# Editing a minibinder against a bacterial globin

The target is a bacterial globin.

Target sequence: MTAVDSASEAVVVEATPYELIGGEAGVRRLADRFYAIMDEEPDASRIRAMHGADLSPIRQLLFEFLSGWLGGPALYFERAEHRCIMSAHRPYPIGEAERDEWMTCMRRAMFDCDITGDMYDLLDRAFLRMANAFRTRPAG

Starting minibinder: DEIELDEEARRILREFEPEVRRLVERLSGGRSDEELEELVKKNLIAGGYLWEVVFKLEDKGSYKEIKRLVDEIIRRVIRER

Modelled complex:
Amino acid sequence: MTAVDSASEAVVVEATPYELIGGEAGVRRLADRFYAIMDEEPDASRIRAMHGADLSPIRQLLFEFLSGWLGGPALYFERAEHRCIMSAHRPYPIGEAERDEWMTCMRRAMFDCDITGDMYDLLDRAFLRMANAFRTRPAG
Amino acid sequence: DEIELDEEARRILREFEPEVRRLVERLSGGRSDEELEELVKKNLIAGGYLWEVVFKLEDKGSYKEIKRLVDEIIRRVIRER
């Protein structure tokens, strides 16, 4: 199998990732683990420093965001105020190092939530695509 | 609320459409338009493509308007198959 062919054979799903990781409870567990890991991981210090001391408000926002993002209720996107997710990240200096720290936290959170195999691979690619979109600094 | 599409928004949507076409082609077999639309959406979500487009267009319109445009593209591609 050549490198050219591997990119064209994406896994096909018949249910949303929201359903497949356990619905509301699964998404909440993932958001909880993500921020617990960010708070404890020395190698995530860059992104941790971009947050206030209390992670509870941002943890709730991540839960709401992931709910819609994974195909569940669009809790974040249906908030009364128009909240541009890209604008929310604009004040922060997010480059490749910060993206990688974010991905490390999310990958460990997925593992802790028993997200493995094809679902892990799908979500890893989707999260990396999203994390790249949030960079406020060009590559390099 | 109606989104107004500048050149950058049109470029973003043109870059999104090929992935929709790829999924429609791959997933078409024996499915109604409604069934195919739902399956294509699930796979655009799982692959991260749907939300990448939503994020890139976030400054240009509301979430509801962007979602409507994405749905229209998916439905059009299905009809054109």
């Amino acid at each position: 199998m050549t490198a050219v062919d591997s990119a064209s054979e994406a896994v096909v799903v018949e249910a949303t990732p929201y359903e497949l990781i356990g619905g509301e409870a699964g998404v909440r567990r993932l958001a909880d683990r993500f921020y617990a890991i960010m708070d404890e991981e020395p190698d995530a210090s860059r992104i941790r420093a971009m947050h206030g001391a209390d992670l509870s408000p941002i943890r709730q926002l991540l839960f709401e965001f992931l709910s819609g993002w994974l195909g569940g209720p669009a809790l974040y996107f249906e908030r009364a105020e128009h909240r541009c997710i890209m604008s929310a990240h604009r004040p922060y200096p997010i480059g490749e190092a910060e993206r990688d720290e974010w991905m490390t936290c999310m990958r460990r959170a997925m593992f802790d939530c028993d997200i493995t195999g094809d679902m892990y691979d799908l979500l890893d690619r989707a999260f990396l695509r999203m994390a790249n979109a949030f960079r406020t600094r060009p590559a390099g | 609320d109606e989104i107004e599409l500048d050149e950058e928004a049109r470029r973003i949507l043109r870059e999104f459409e090929p992935e929709v076409r790829r999924l429609v082609e791959r997933l078409s077999g024996g499915r109604s338009d409604e069934e195919l639309e739902e399956l294509v959406k699930k796979n655009l979500i799982a692959g991260g493509y749907l939300w990448e487009v939503v994020f890139k267009l976030e400054d240009k319109g509301s979430y509801k308007e962007i979602k409507r445009l994405v749905d229209e593209i998916i439905r059009r591609v299905i009809r054109e198959r």

All structures and binding effects here are predicted by computation, not measured in a laboratory.

## Round 1: F55M

Q: The binder's Phe55, in helix 3, sits against the target's Phe65, Trp69, Phe77, Ile85, Met86, Met130 and Phe134. How does F55M affect complex formation?

A: Complex formation is predicted to be favoured, and F55M enters the working design. Methionine keeps these contacts except Phe77 and Met130, while the binder's Glu58 gains a hydrogen bond to the target's His82. A flexible chain may fit this hydrophobic pocket more comfortably than a rigid ring.

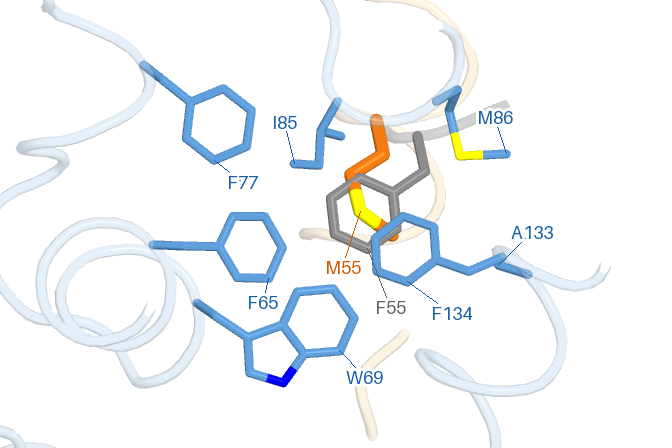
F55M near Trp69, Ile85, Met86 and Phe134, with the old side chain gray, the new one orange and target residues blue. These views use one predicted model apiece and draw its polar contacts as dashes; the text follows the consensus of the predictions, so the two can differ.

## Round 2: G48T

Q: The binder's loop residue Gly48 only grazes the target's Trp69, Ala126 and Arg129. What happens to affinity with G48T?

A: Predicted affinity falls, so glycine stays. Threonine meets Ala126 and hydrogen-bonds to Arg129, but the binder's Tyr49 loses hold of that arginine. The loop may need glycine's small size or backbone freedom.

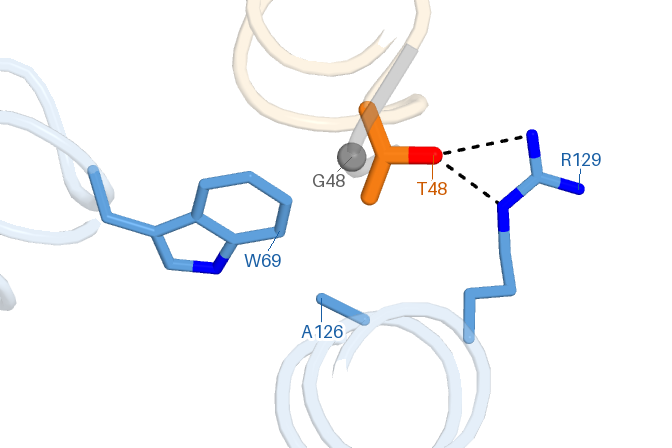
G48T with the target's Trp69, Ala126 and Arg129.

## Round 3: A46E

Q: Ala46, in binder helix 2, rests on the target's Val13 and Pro17. What would you expect from A46E?

A: Expect much weaker binding; alanine stays. No reliable bound arrangement emerges, so there are no new contacts to read. A larger, charged group probably suits this nonpolar spot poorly.

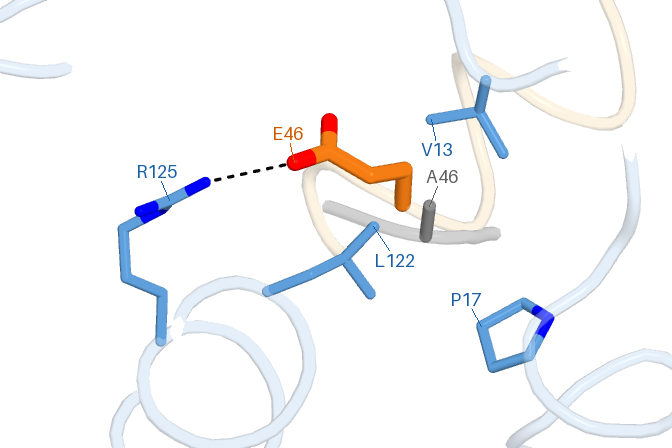
A46E with the target's Val13, Pro17, Leu122 and Arg125.

## Round 4: I45A

Q: Ile45, also in binder helix 2, lies against the target's Pro17, Leu70 and Gly71. How does binding shift, if at all, with I45A?

A: Predicted binding shifts downward, and the edit is dropped. Alanine merely brushes the target's Trp69 and seems too short to fill isoleucine's space.

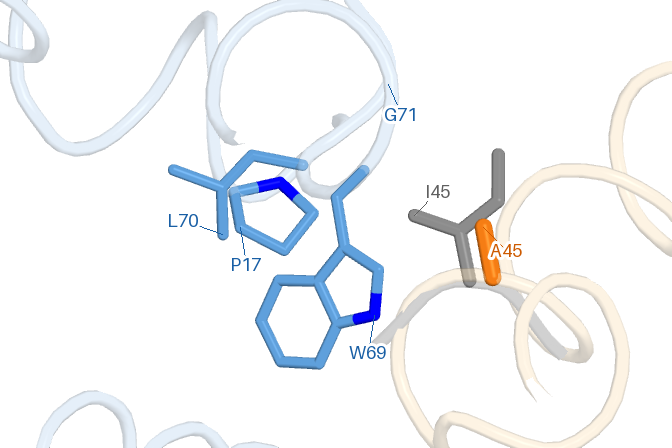
I45A with the target's Pro17, Trp69, Leu70 and Gly71.

## Round 5: I45L

Q: I45L changes the same binder isoleucine, beside the target's Pro17, Leu70 and Gly71. Is this variant a poorer binder than the working design?

A: Yes, it is predicted to be poorer, so isoleucine remains. Leucine keeps only Gly71. The two side chains are equal in size, which suggests that the position of the branch matters.

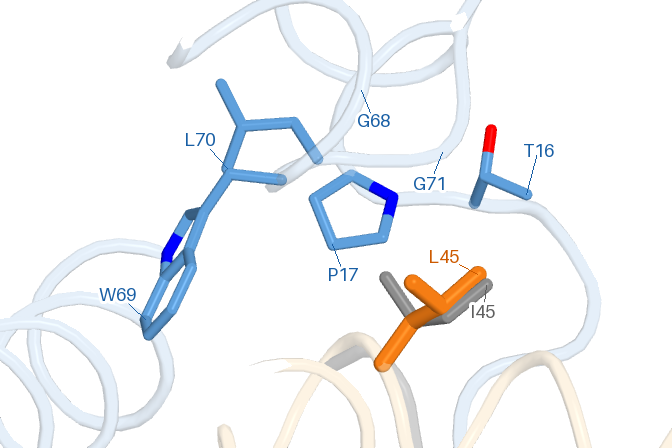
I45L with the target's Pro17, Leu70 and Gly71.

## Round 6: A46M

Q: A46M replaces the binder alanine touching the target's Val13 and Pro17. Does it outperform the working design?

A: No, it is predicted to underperform and is set aside. Methionine adds the target's Thr16, Met119 and Leu122, but the binder's Arg26 loses the target's Ala10 and Val12, and Met55 loses Trp69. Even nonpolar bulk here may nudge the binder out of place.

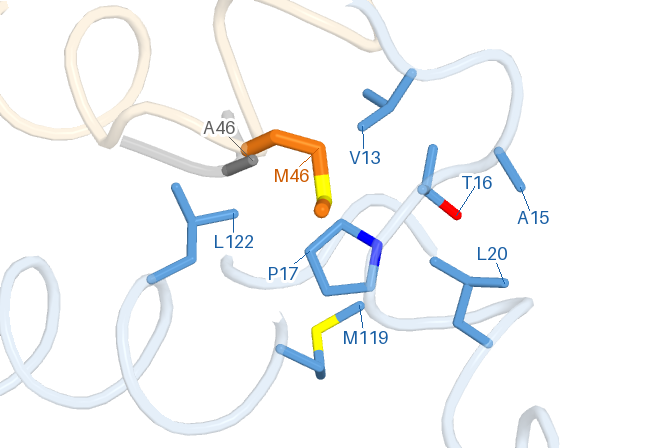
A46M with the target's Val13, Thr16, Pro17, Met119 and Leu122.

## Round 7: N43Y

Q: Asn43, in binder helix 2, touches the target's Val12 and hydrogen-bonds to its Val13 backbone. How does N43Y affect complex formation?

A: Complex formation is predicted to be strongly disfavoured; asparagine stays. Tyrosine touches both valines without the hydrogen bond, and the binder's Arg26 and Leu27 lose Val12. The small amide probably pins this target loop in a way a ring cannot.

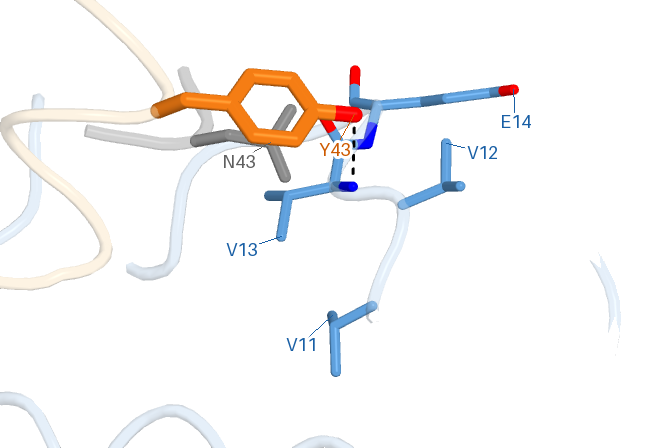
N43Y beside the target's loop from Val11 to Glu14.

## Round 8: W51Y

Q: Trp51, in binder helix 3, contacts the target's Gly68, Trp69 and Phe77, hydrogen-bonding to the backbone of the first two. What happens to affinity with W51Y?

A: Predicted affinity rises, and W51Y joins the working design. Tyrosine keeps all three neighbours but neither hydrogen bond. A smaller aromatic ring may fit more easily, though the contacts alone do not explain the gain.

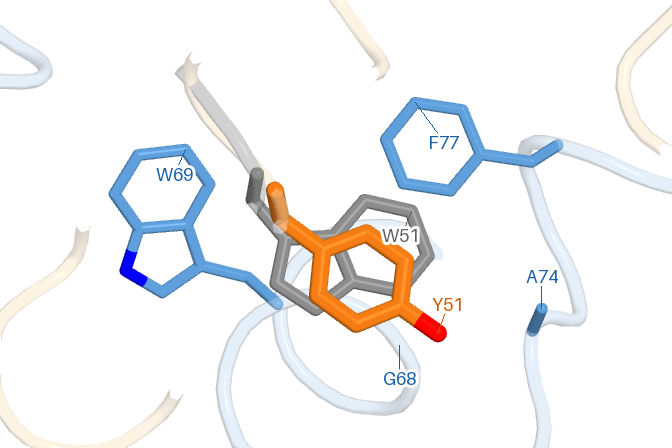
W51Y with the target's Gly68, Trp69 and Phe77.

## Round 9: Y49F

Q: Tyr49, in binder helix 3, leans on the target's Arg129. What would you expect from Y49F?

A: Expect roughly unchanged binding; the working design keeps tyrosine. Phenylalanine makes the same contact, suggesting that the hydroxyl contributes little.

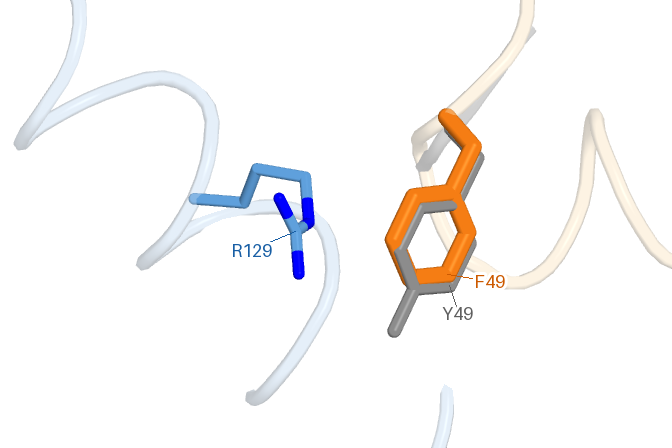
Y49F with the target's Arg129.

## Round 10: E52R

Q: Glu52, in binder helix 3, forms a salt bridge with the target's Arg129. How does binding shift with E52R?

A: Predicted binding shifts sharply downward, so glutamate stays. The new arginine puts a positive charge close to Arg129, and the binder's Met55 loses the target's Trp69. Repulsion is the likely cause.

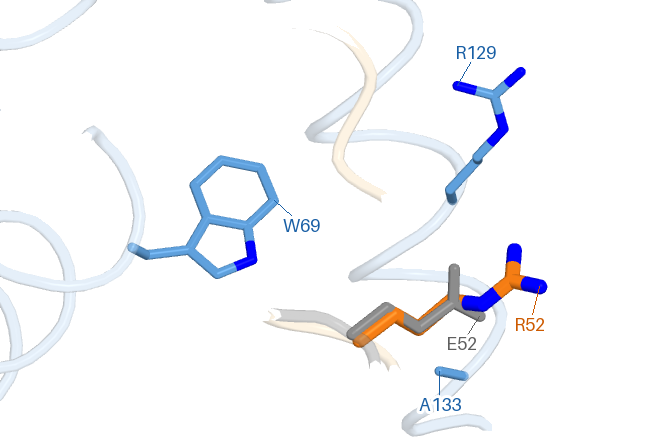
E52R with the target's Trp69, Arg129 and Ala133.

## Round 11: R26E+N43H

Q: Arg26, in binder helix 1, hydrogen-bonds to the target's Ala10 backbone, while Asn43 touches the target's Val12 and bonds to its Val13 backbone. Is R26E+N43H a poorer binder than the working design?

A: Yes, it is predicted to be far poorer, and neither edit is kept. Neither new residue holds a stable contact, and the binder's Leu27 loses Val12. The grip on this loop probably fails, but the blame cannot be divided between the edits.

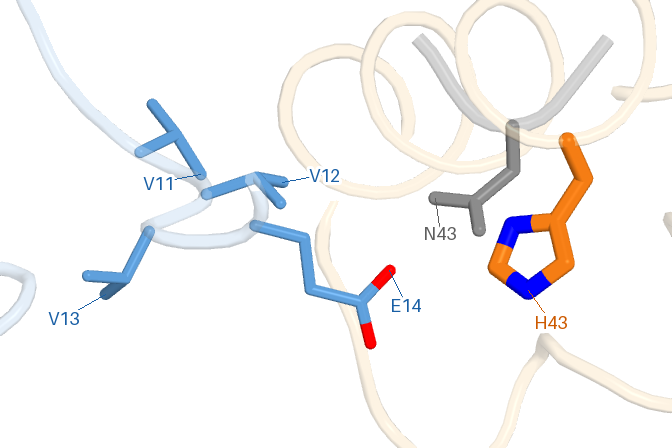
N43H beside the target's loop from Val11 to Glu14.

## Round 12: K42R+E58N

Q: Lys42, in binder helix 2, bonds to the target's Glu14 backbone and touches Ala15. Glu58, in binder helix 3, touches the target's Phe77 and Cys84 and hydrogen-bonds to His82 and the Ile85 backbone. Does K42R+E58N outperform the working design?

A: No, the pair is predicted to underperform and is dropped. Arginine keeps the Glu14 bond but loses Ala15; asparagine keeps its packing but loses both hydrogen bonds. Losing the acid near His82 may matter, though either edit could be responsible.

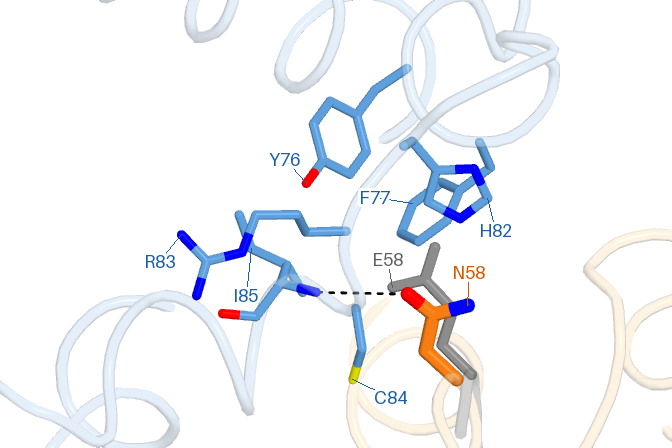
E58N with the target's Phe77, His82, Cys84 and Ile85.

## Round 13: Y51R+K56M

Q: In binder helix 3, Tyr51 lies against the target's Gly68, Trp69 and Phe77, while Lys56 skims its Met86 and Ala133. How does Y51R+K56M affect complex formation?

A: Complex formation is predicted to be strongly disfavoured, and both edits are dropped. The model finds no convincing placement for the binder. Putting a charge on an aromatic patch is a plausible cause, but K56M's share is unknown.

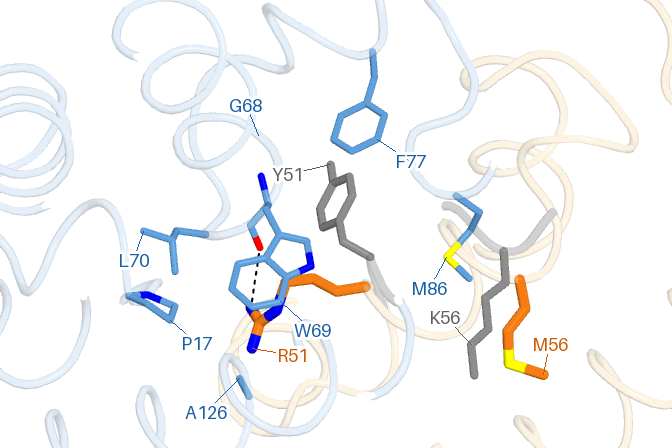
Y51R+K56M with the target's Gly68, Trp69, Phe77 and Met86.

## Round 14: G48D

Q: The binder's Gly48 lies just within reach of the target's Trp69, Ala126 and Arg129. What happens to affinity with G48D?

A: Predicted affinity falls steeply; glycine stays. Aspartate hydrogen-bonds to Trp69, touches Ala126 and forms a salt bridge with Arg129. Yet the binder's Tyr49 loses Arg129, and Met55 loses the target's Trp69 and Phe77. As with threonine, a side chain here appears to disturb its neighbours.

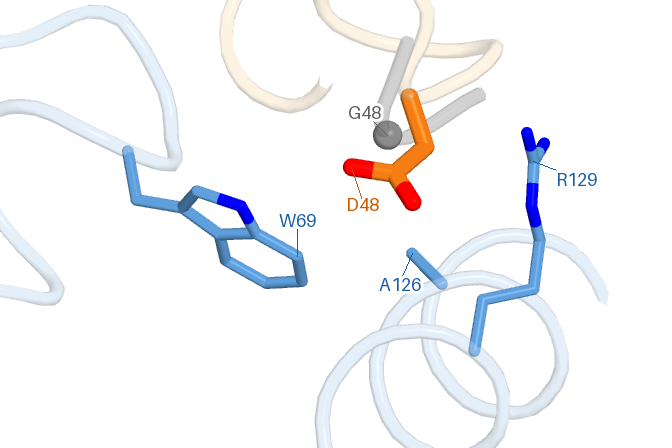
G48D with the target's Trp69, Ala126 and Arg129.

## Round 15: K42R+E58R

Q: The binder's Lys42 holds the target's Glu14 and Ala15, and Glu58 holds its Phe77, His82, Cys84 and Ile85. What would you expect from K42R+E58R?

A: Expect much weaker binding; neither edit is kept. Arg42 adds a salt bridge to the target's Glu19, but Arg58 makes no lasting contact, and the binder's Met55 loses the target's Trp69 and Ile85. Since round 12 shares K42R, the steeper drop suggests that arginine suits position 58 less than asparagine does.

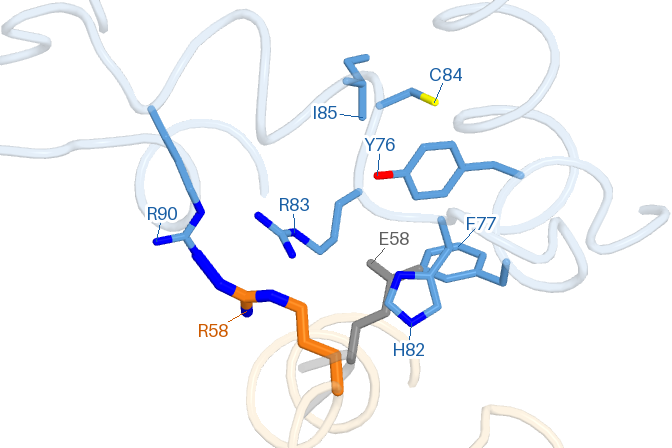
E58R with the target's Phe77, His82, Cys84 and Ile85.

## Round 16: N43D+G48D

Q: The binder's Asn43 holds the target's Val12 and Val13, and Gly48 grazes its Trp69, Ala126 and Arg129. How does binding shift with N43D+G48D?

A: Predicted binding shifts far downward, and the pair is dropped. Asp48 again pairs with Arg129, while Asp43, lacking asparagine's hydrogen-bond donor, only brushes Val13. G48D alone already brings a large predicted loss, so the cost of N43D is unclear.

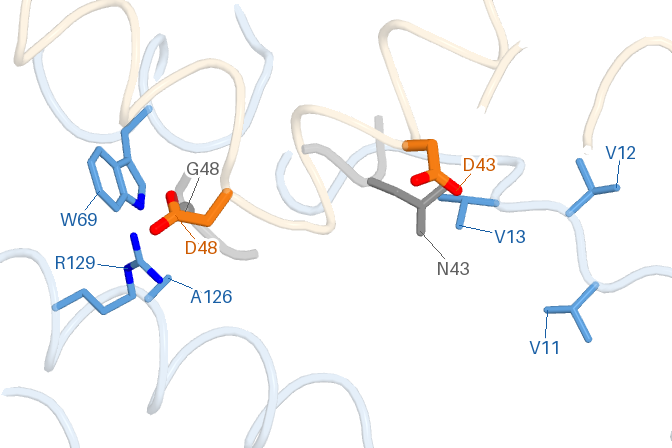
N43D+G48D with the target's Val12, Val13, Trp69, Ala126 and Arg129.

## Round 17: E58D+Y63F

Q: The binder's Glu58 touches the target's Phe77 and Cys84 and bonds to His82 and the Ile85 backbone. Tyr63, in binder helix 4, rests on the target's Ala74, Phe77 and Glu78. Is E58D+Y63F a poorer binder than the working design?

A: No, it is predicted to be better, and both edits join the working design. Aspartate loses the Ile85 bond but packs against His82 while still bonding to it; phenylalanine keeps tyrosine's contacts. The binder's Lys56 and Asp59 now reach the target's Met86 and Cys84, respectively. A shorter acid may let the surfaces close up, though neither edit can be credited alone.

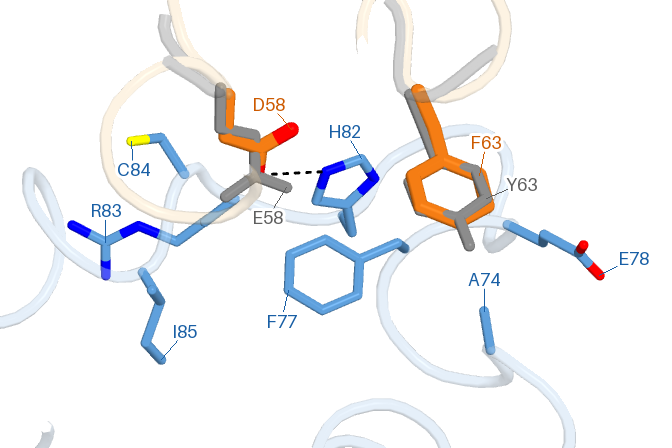
E58D+Y63F with the target's Ala74, Phe77, Glu78, His82 and Cys84.

## Round 18: E19Y

Q: Glu19, in binder helix 1, has no consistent contact with the target. Does E19Y outperform the working design?

A: No, predicted performance is on par, so glutamate stays. Tyrosine meets the target's Ala3, Val4 and Ala7, and the binder's Arg22 reaches its Val4 and Ser8. This end of the target may be too mobile for extra contacts to pay.

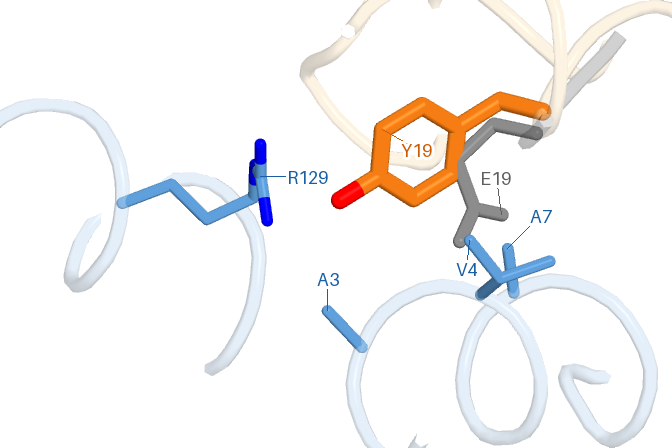
E19Y with the target's Ala3, Val4 and Ala7.

## Round 19: R26F+E52D

Q: The binder's Arg26 bonds to the target's Ala10 backbone, and Glu52 pairs with its Arg129. How does R26F+E52D affect complex formation?

A: The pair is predicted to leave complex formation about the same and is not adopted. Phenylalanine settles on the target's Val12, while aspartate loses the salt bridge and just grazes Ala133. Either the lost bonds matter little or the new packing offsets them.

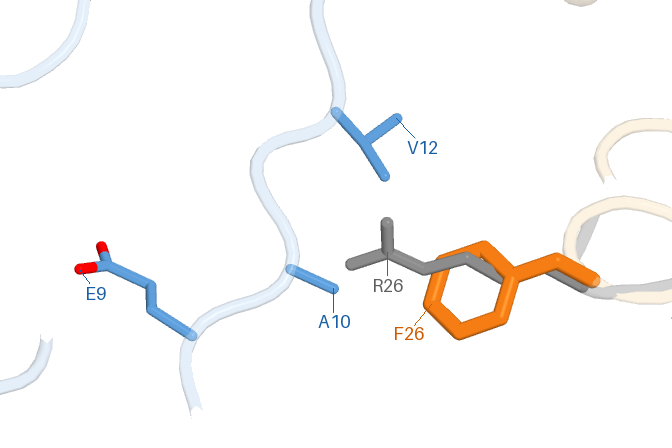
R26F with the target's Glu9, Ala10 and Val12.

## The final design

The best design carries W51Y+F55M+E58D+Y63F. It is predicted to bind far better than the start, with a confidently modelled interface.

Final sequence: DEIELDEEARRILREFEPEVRRLVERLSGGRSDEELEELVKKNLIAGGYLYEVVMKLDDKGSFKEIKRLVDEIIRRVIRER

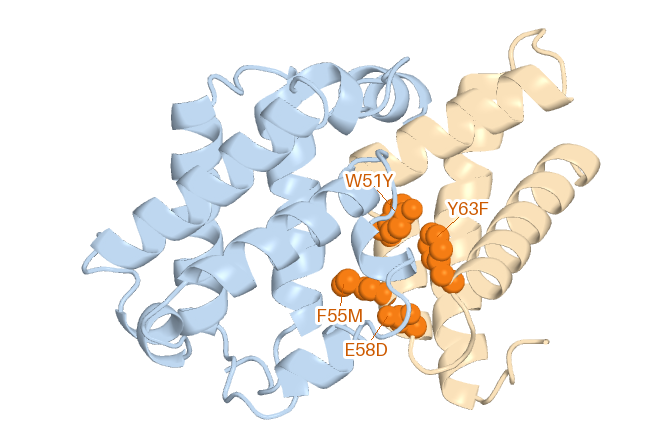
The final complex, with the target pale blue, the binder pale orange and side chains that differ from the start as orange spheres.

## What this target wants

The predictions favour a hydrophobic core with moderately sized side chains: binder Met55 among the target's Trp69, Phe77, Ile85, Met86 and Phe134, and Tyr51 against Gly68, Trp69 and Phe77. Beside this core, they favour a short acid at binder position 58, bonded to the target's His82, together with Phe63 on its Phe77.

In binder helix 2, they favour Asn43 bonding to the target's Val13 backbone, a branched Ile45 against its Leu70 and Gly71, and a small Ala46. Near the target's Arg129, they favour Gly48, an aromatic ring at binder position 49 and an acid at 52, though the salt bridge itself may be dispensable.

They argue against larger residues at binder positions 46 and 48, against replacing Asn43 or Ile45, and against arginine at 52 and probably at 51 and 58. New contacts do not guarantee better predicted binding, especially when they displace existing ones.